Shaping a nanobody against a RelE/ParE family toxin

The starting design is a nanobody of 123 residues, modeled against a largely helical face and a neighboring strand of its target, a RelE/ParE family toxin from a type II toxin-antitoxin system. The structures here are computed, so read every binding outcome as a prediction rather than a measurement.

Target sequence: MPNTVIISSLAEKELQDSFDWYEEQRIGLGKRFLNQIEASIAAVANNPKSYPVKVGPYRQYVVSTFPFVIVYEYIAEGELVYILHIFHASQSPVKKLRRR

Starting nanobody: QLQLVESGGGLVQAGGSLRLSCTASGFSRVMGWFRQGPGKEREFVASIIVSDGSTYYADSVKGRFTISRDNAKNTLYLQMNSLKSEDTAVYYCAANLLNAYASPDNPEAWSYWGKGTRVTVSS

The predicted pose of the binder on its target:
Amino acid sequence: MPNTVIISSLAEKELQDSFDWYEEQRIGLGKRFLNQIEASIAAVANNPKSYPVKVGPYRQYVVSTFPFVIVYEYIAEGELVYILHIFHASQSPVKKLRRR
Amino acid sequence: QLQLVESGGGLVQAGGSLRLSCTASGFSRVMGWFRQGPGKEREFVASIIVSDGSTYYADSVKGRFTISRDNAKNTLYLQMNSLKSEDTAVYYCAANLLNAYASPDNPEAWSYWGKGTRVTVSS
């Protein structure tokens, strides 16, 4: 059974902002961005322990086509992947984690 | 920002029918309905995947309620038939930018919510 994924309110806002920005650059680019984020989240949900732990319990997945990082925690007791942030790779992961 | 506005709630006699609408102001890949009865937790009613129209229903409403969507109007519908007093609740529209990876019956898996529309079923 695949793990349950919950996306934090902060990560949802980051997704919305990024989607809007890409759509402003070119119609349809935001949807391509979301496709890659969905594929990335599916990869994490299927193999949540496969990606490196960076800060505390938090792991990072690097999105392959867009310059974004997914920060998540795997909570094994609930078979739960909690997505904390989805941010542009040029930004500091520590700053994003502290906003929790 | 994605905003959701419900309408169509009201007072209806048991056995009657009511149609709820939810207009979305932006893009989403999954939409659904939840409800919250007096003194109860918010519970899942139905969901639909925007791209292929796949639907999922709570057991308590299966066969009586139908979720559907008009893609051109970006509007979600809930057709409620054979209404019971137990269906009395505030009904909430919900949406996500991404396809759900959690069970749709978990309200924490949903990021965008409307303010709700009240449905009262009188006996």

Numbering runs sequentially along each chain, with no antibody scheme. Binder L97 rests against target L15 and Q16, while binder L98 nestles among target L15, L34, I37 and E38. To one side, binder F27 covers target F19, K31 and L34, and binder R29 pairs with target E38. Binder Y101 reaches the target's strand at V5, and binder S111 and Y112 hydrogen-bond to target E12 and Q16, respectively. Each candidate carries substitutions in the nanobody and is judged against the design it is made from, the best so far, called the incumbent.

The first candidate combines L98F, Y101F and N106F. L98 occupies its largely hydrophobic patch, Y101 touches target V5 and A42, and N106 grazes target I6. The predicted verdict is strongly detrimental. No reliable pose emerges, so there are no new contacts to read. A rigid ring may fit poorly where leucine sits, but the three changes cannot be separated here.

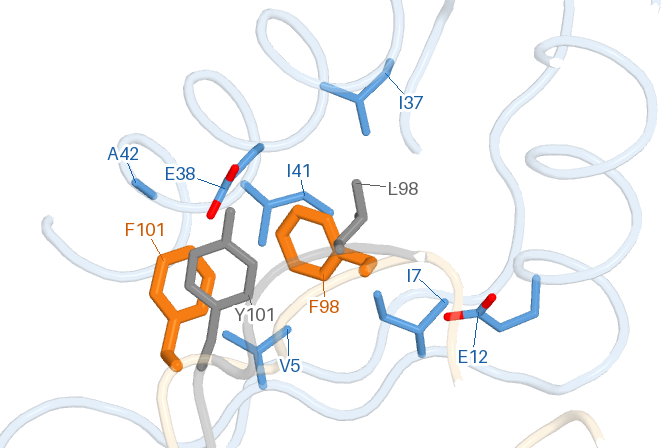
Binder L98F and Y101F, with old side chains in gray and new ones in orange, appear among blue target residues including V5, I37, E38 and A42. Each close-up shows one of several predicted models, with close polar atoms joined by dashes; the text counts only contacts that most of the models share.

Next come S28T, N96L and N99R. Neither S28 nor N96 keeps a consistent contact with the target, while the backbone of N99 hydrogen-bonds to target E38. Predicted affinity goes down. R99 keeps that bond and the other two positions still make no lasting contact, but binder R29 loses its bond to the target K31 backbone and binder Y101 leaves target A42. The substitutions may shift the loops that present these residues.

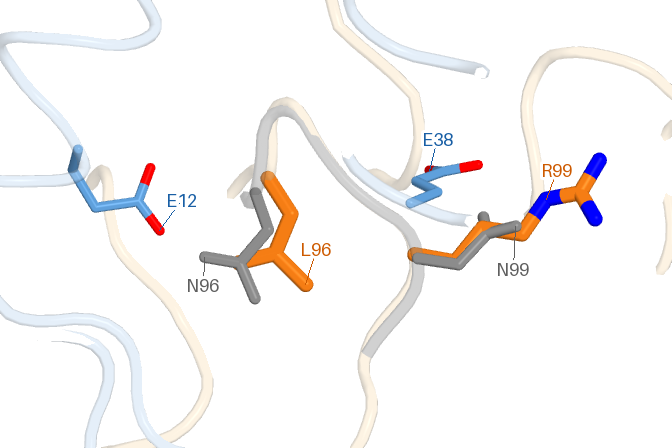
Binder N99R and N96L are shown with target E12 and E38.

Another candidate pairs R29F with Y101D. R29 hydrogen-bonds to target N35 and the K31 backbone, and lies against target E38 in a salt bridge; Y101 touches target V5 and A42. Modeling suggests that the pair greatly loosens binding, and it yields no trustworthy placement. Phenylalanine cannot replace arginine's polar bonds, and aspartate brings charge to a nonpolar surface, so either could be responsible.

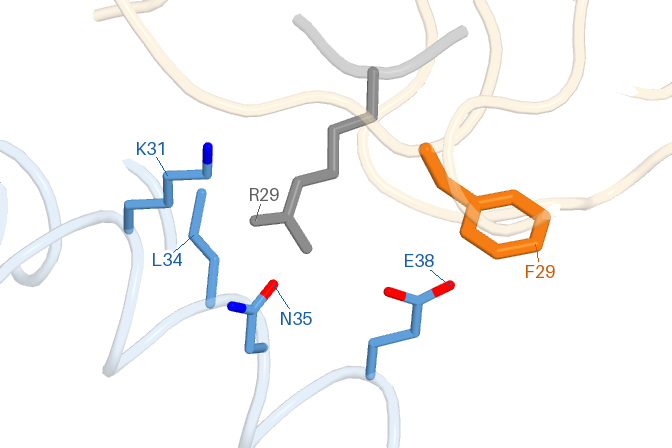
Binder R29F is shown with target K31, L34, N35 and E38.

Y101F on its own removes just the hydroxyl from the ring beside target V5 and A42. The computed verdict is essentially inconsequential, and the starting design stays the incumbent. F101 contacts target V5, E38 and I41, which suggests that the hydroxyl is dispensable and the ring trades one set of neighbors for a comparable one.

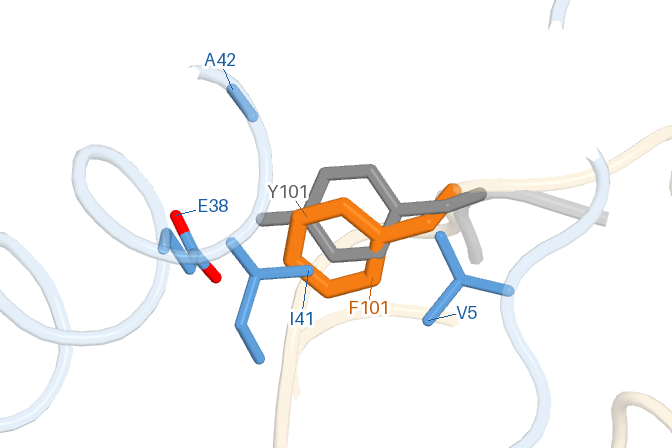
Binder Y101F is shown with target V5, E38, I41 and A42.

The next candidate carries R29E, L98D and E108D. R29 and L98 both meet target E38, the leucine also touching target L15, L34 and I37, while E108 only brushes target I6. Predicted affinity drops sharply, with no dependable pose. A likely reason is that two negative charges arrive beside target E38, one replacing its salt-bridge partner and the other a hydrophobic anchor.

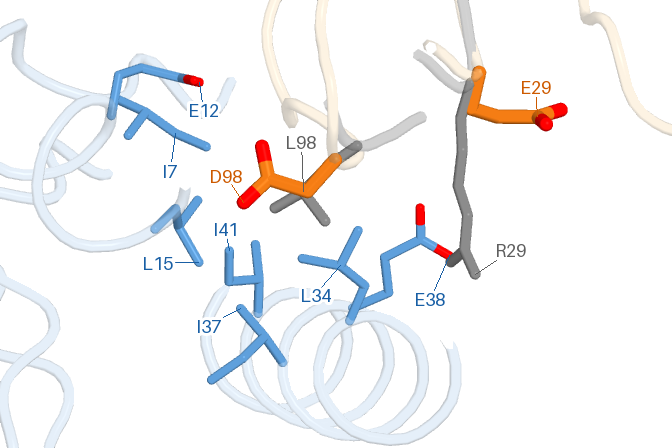
Binder L98D and R29E are laid onto the incumbent's pose near target L15, L34, I37 and E38.

L97K, N99Y and S111D follow. L97 lies against target L15 and Q16, N99 bonds through its backbone to target E38, and S111 hydrogen-bonds to target E12. The model points to much looser binding and cannot place the nanobody with confidence. Aspartate could repel target E12, and lysine may suit target L15 poorly, though neither effect is isolated from that of the tyrosine.

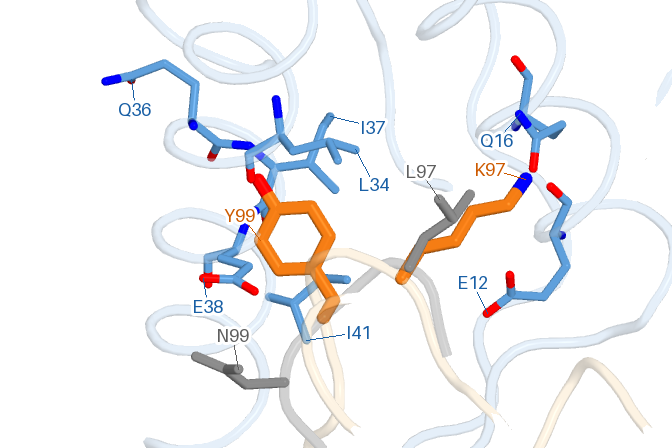
Binder L97K and N99Y are laid onto the incumbent's pose near target E12, Q16, L34 and E38.

N99P and S111F alter the same partners of target E38 and E12. This candidate is judged detrimental to predicted binding. P99 hardly reaches target E38, as expected for a residue with no backbone amide hydrogen to donate. F111 leans on target S9 and E12 without serine's hydrogen bond. Binder L98 also loses target L34, and binder Y101 loses target A42, so the added ring apparently fails to repay these losses.

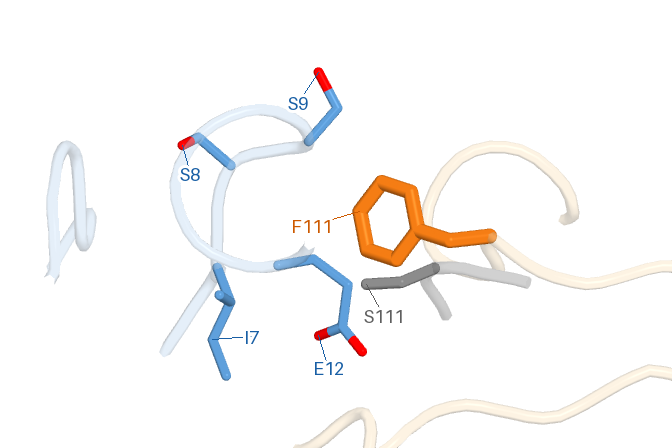
Binder S111F is shown with target I7, S8, S9 and E12.

Now consider R29W, L97E and E108I. These replace the arginine bonded to target K31, N35 and E38, the leucine on target L15 and Q16, and a glutamate skimming target I6. Computed affinity falls steeply, and no convincing complex forms. Losing the arginine's network and putting charge against target L15 are both plausible causes.

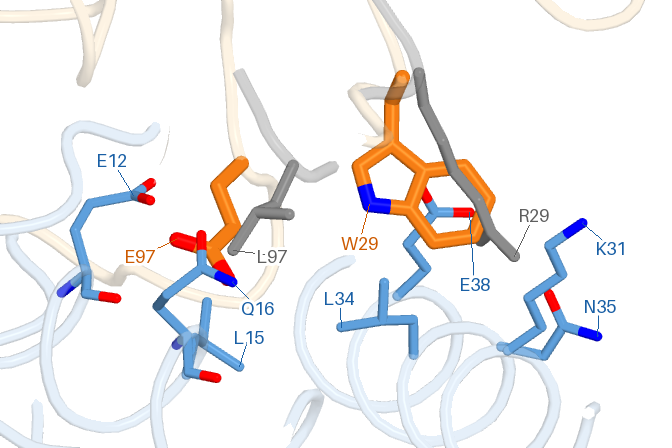
Binder R29W and L97E are laid onto the incumbent's pose near target L15, Q16, K31, N35 and E38.

Y101D alone exchanges the ring on target V5 and A42 for a short acidic side chain. Modeling suggests that this greatly weakens binding, leaving the pose unresolved. Here one substitution is enough. Since phenylalanine is tolerated, the site probably needs nonpolar bulk, whereas a carboxylate is costly to strip of water and would sit near target E38.

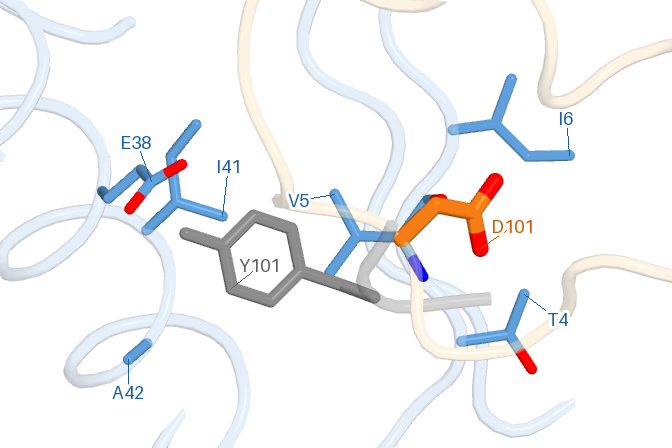
Binder Y101D is laid onto the incumbent's pose near target V5, E38, I41 and A42.

The next candidate joins N99R and Y101F, changing the residue whose backbone holds target E38 and the ring on target V5 and A42. The predicted verdict is beneficial, and both substitutions enter the incumbent. R99 keeps the backbone bond and also lies against target E38, F101 covers target V5, E38, I41 and A42, and binder R29 gains contact with target L34. Because Y101F alone changes little, the longer, positive arginine probably contributes, at least alongside F101.

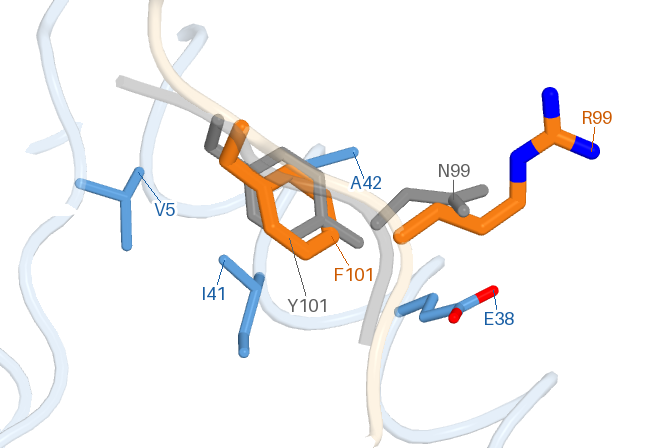
Binder Y101F and N99R are shown with target V5, E38, I41 and A42.

S51I enlarges a residue that has no persistent contact with the target. Predicted affinity moves down, so serine stays. I51 makes no lasting contact either, yet binder R99 stops packing against target E38. The effect is presumably indirect, and the contacts do not reveal its route.

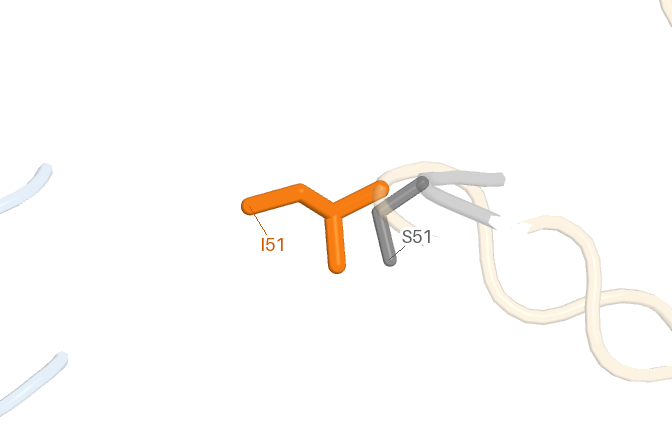
Binder S51I is shown with no target residue close enough to draw.

S111N replaces the serine that touches and hydrogen-bonds to target E12. The modeled complex suggests tighter binding, and N111 is carried forward. It still rests on target E12, but its hydrogen bond now goes to the backbone of target I7, while the backbone of binder L97 gains a bond to target E12. The longer amide seems to reach a new partner without leaving the glutamate unpaired.

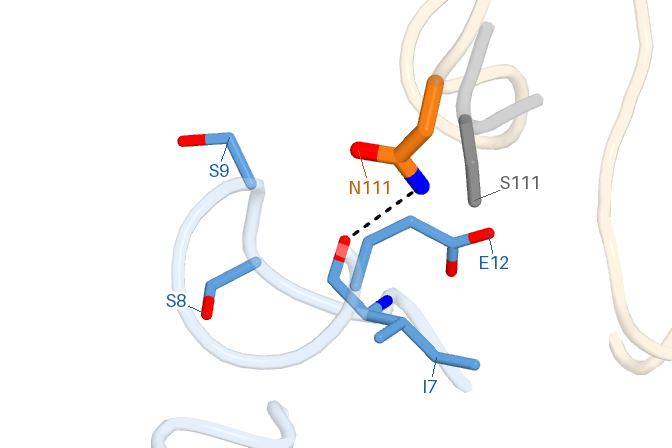
Binder S111N is shown with target I7, S8, S9 and E12.

R99N and F101Y restore two original residues while keeping N111. In the incumbent, R99 bonds to and lies along target E38, and F101 touches target V5, E38, I41 and A42, now with a backbone-to-backbone hydrogen bond to V5. The computed verdict is detrimental, so R99 and F101 remain. N99 retains only its backbone bond, and Y101 only target A42. The arginine and phenylalanine together appear to seat this loop more fully.

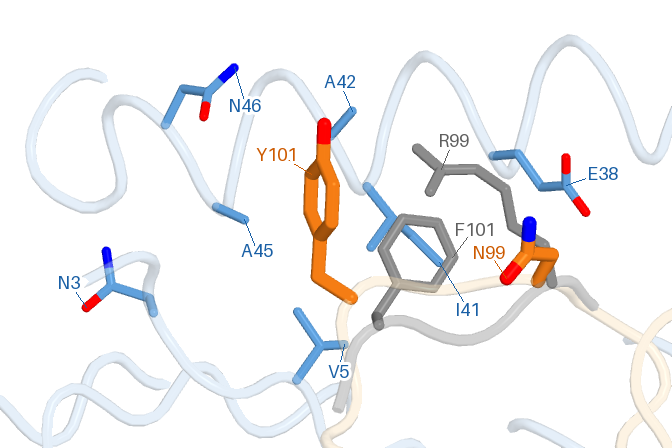
Binder F101Y and R99N are shown with target residues including V5, E38, I41 and A42.

A100G and A109I change two alanines, the first without a stable target contact and the second just grazing target I6. Expected affinity goes down, and neither is kept. G100 still has no regular partner, and I109 only skims target T4 and V5. Binder R99 gains a salt bridge to target E38, but binder F101 loses target A42. Glycine may make the loop too flexible, or isoleucine may displace it; either way, a new salt bridge does not guarantee a gain.

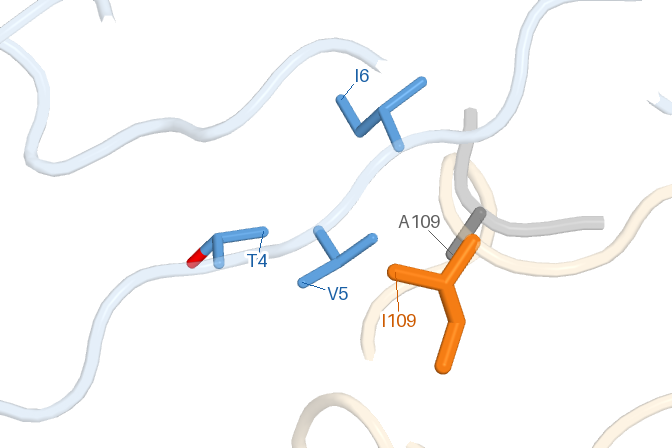
Binder A109I is shown with target T4, V5 and I6.

Another candidate combines L97Y and Y112K. In the incumbent, L97 touches target L15, Q16, F19 and L34 and bonds through its backbone to target E12, on which binder Y112 now rests. Modeling indicates far looser binding, with no credible pose. Tyrosine may be too large for the leucine's enclosed site, although the loss of the ring at 112 could also matter.

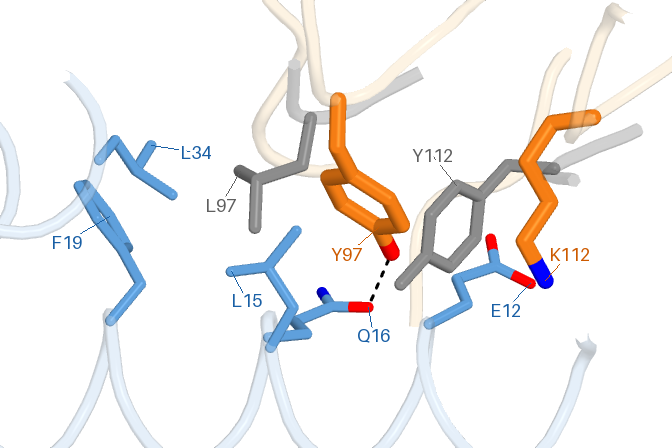
Binder L97Y and Y112K are shown with target E12, L15, Q16, F19 and L34.

F27Y, A100I and Y112H come next. F27 covers target F19, K31 and L34, A100 has no regular target partner, and Y112 leans on target E12. The predicted verdict is beneficial, and all three are kept. Y27 preserves the ring's contacts, I100 adds no consistent ones, and H112 both touches and hydrogen-bonds to target E12. That bond is an attractive explanation, but no candidate tests the histidine alone.

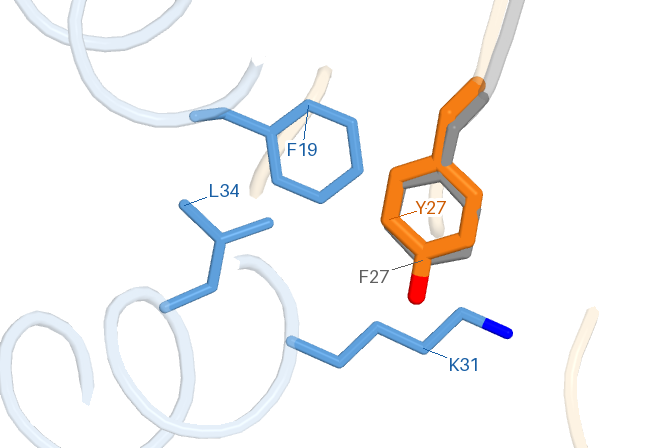
Binder F27Y is shown with target F19, K31 and L34.

The best design overall therefore carries F27Y, N99R, A100I, Y101F, S111N and Y112H. It is predicted to bind far better than the starting nanobody, and its interface is modeled with confidence.

Final nanobody: QLQLVESGGGLVQAGGSLRLSCTASGYSRVMGWFRQGPGKEREFVASIIVSDGSTYYADSVKGRFTISRDNAKNTLYLQMNSLKSEDTAVYYCAANLLRIFASPDNPEAWNHWGKGTRVTVSS

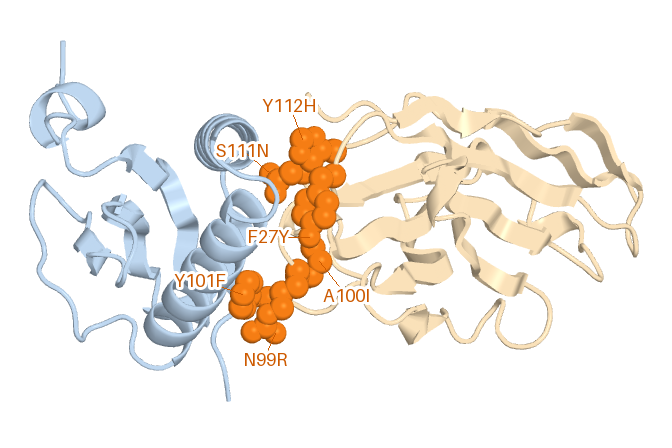
The whole final complex shows the target in pale blue and the binder in pale orange, with side chains that differ from the start as orange spheres.

Against this target, the predictions favor a hydrophobic center with well-placed polar partners around it. Binder leucines 97 and 98 cover target L15 and L34, an aromatic ring at 27 lies over target F19, K31 and L34, and phenylalanine at 101 spans target V5, I41 and A42. Target E38 is best served by binder arginines at 29, for the salt bridge and neighboring hydrogen bonds, and at 99, for packing and a backbone bond. Near target I7 and E12, the favored binder residues are modest-sized hydrogen-bond donors, asparagine at 111 and histidine at 112.

The predictions argue most directly against aspartate at binder position 101 and isoleucine at 51. With less certainty, because these changes come in groups, they also disfavor replacing R29, putting charged or aromatic residues at 97 or 98, proline at 99, glycine at 100, and aspartate or phenylalanine at 111.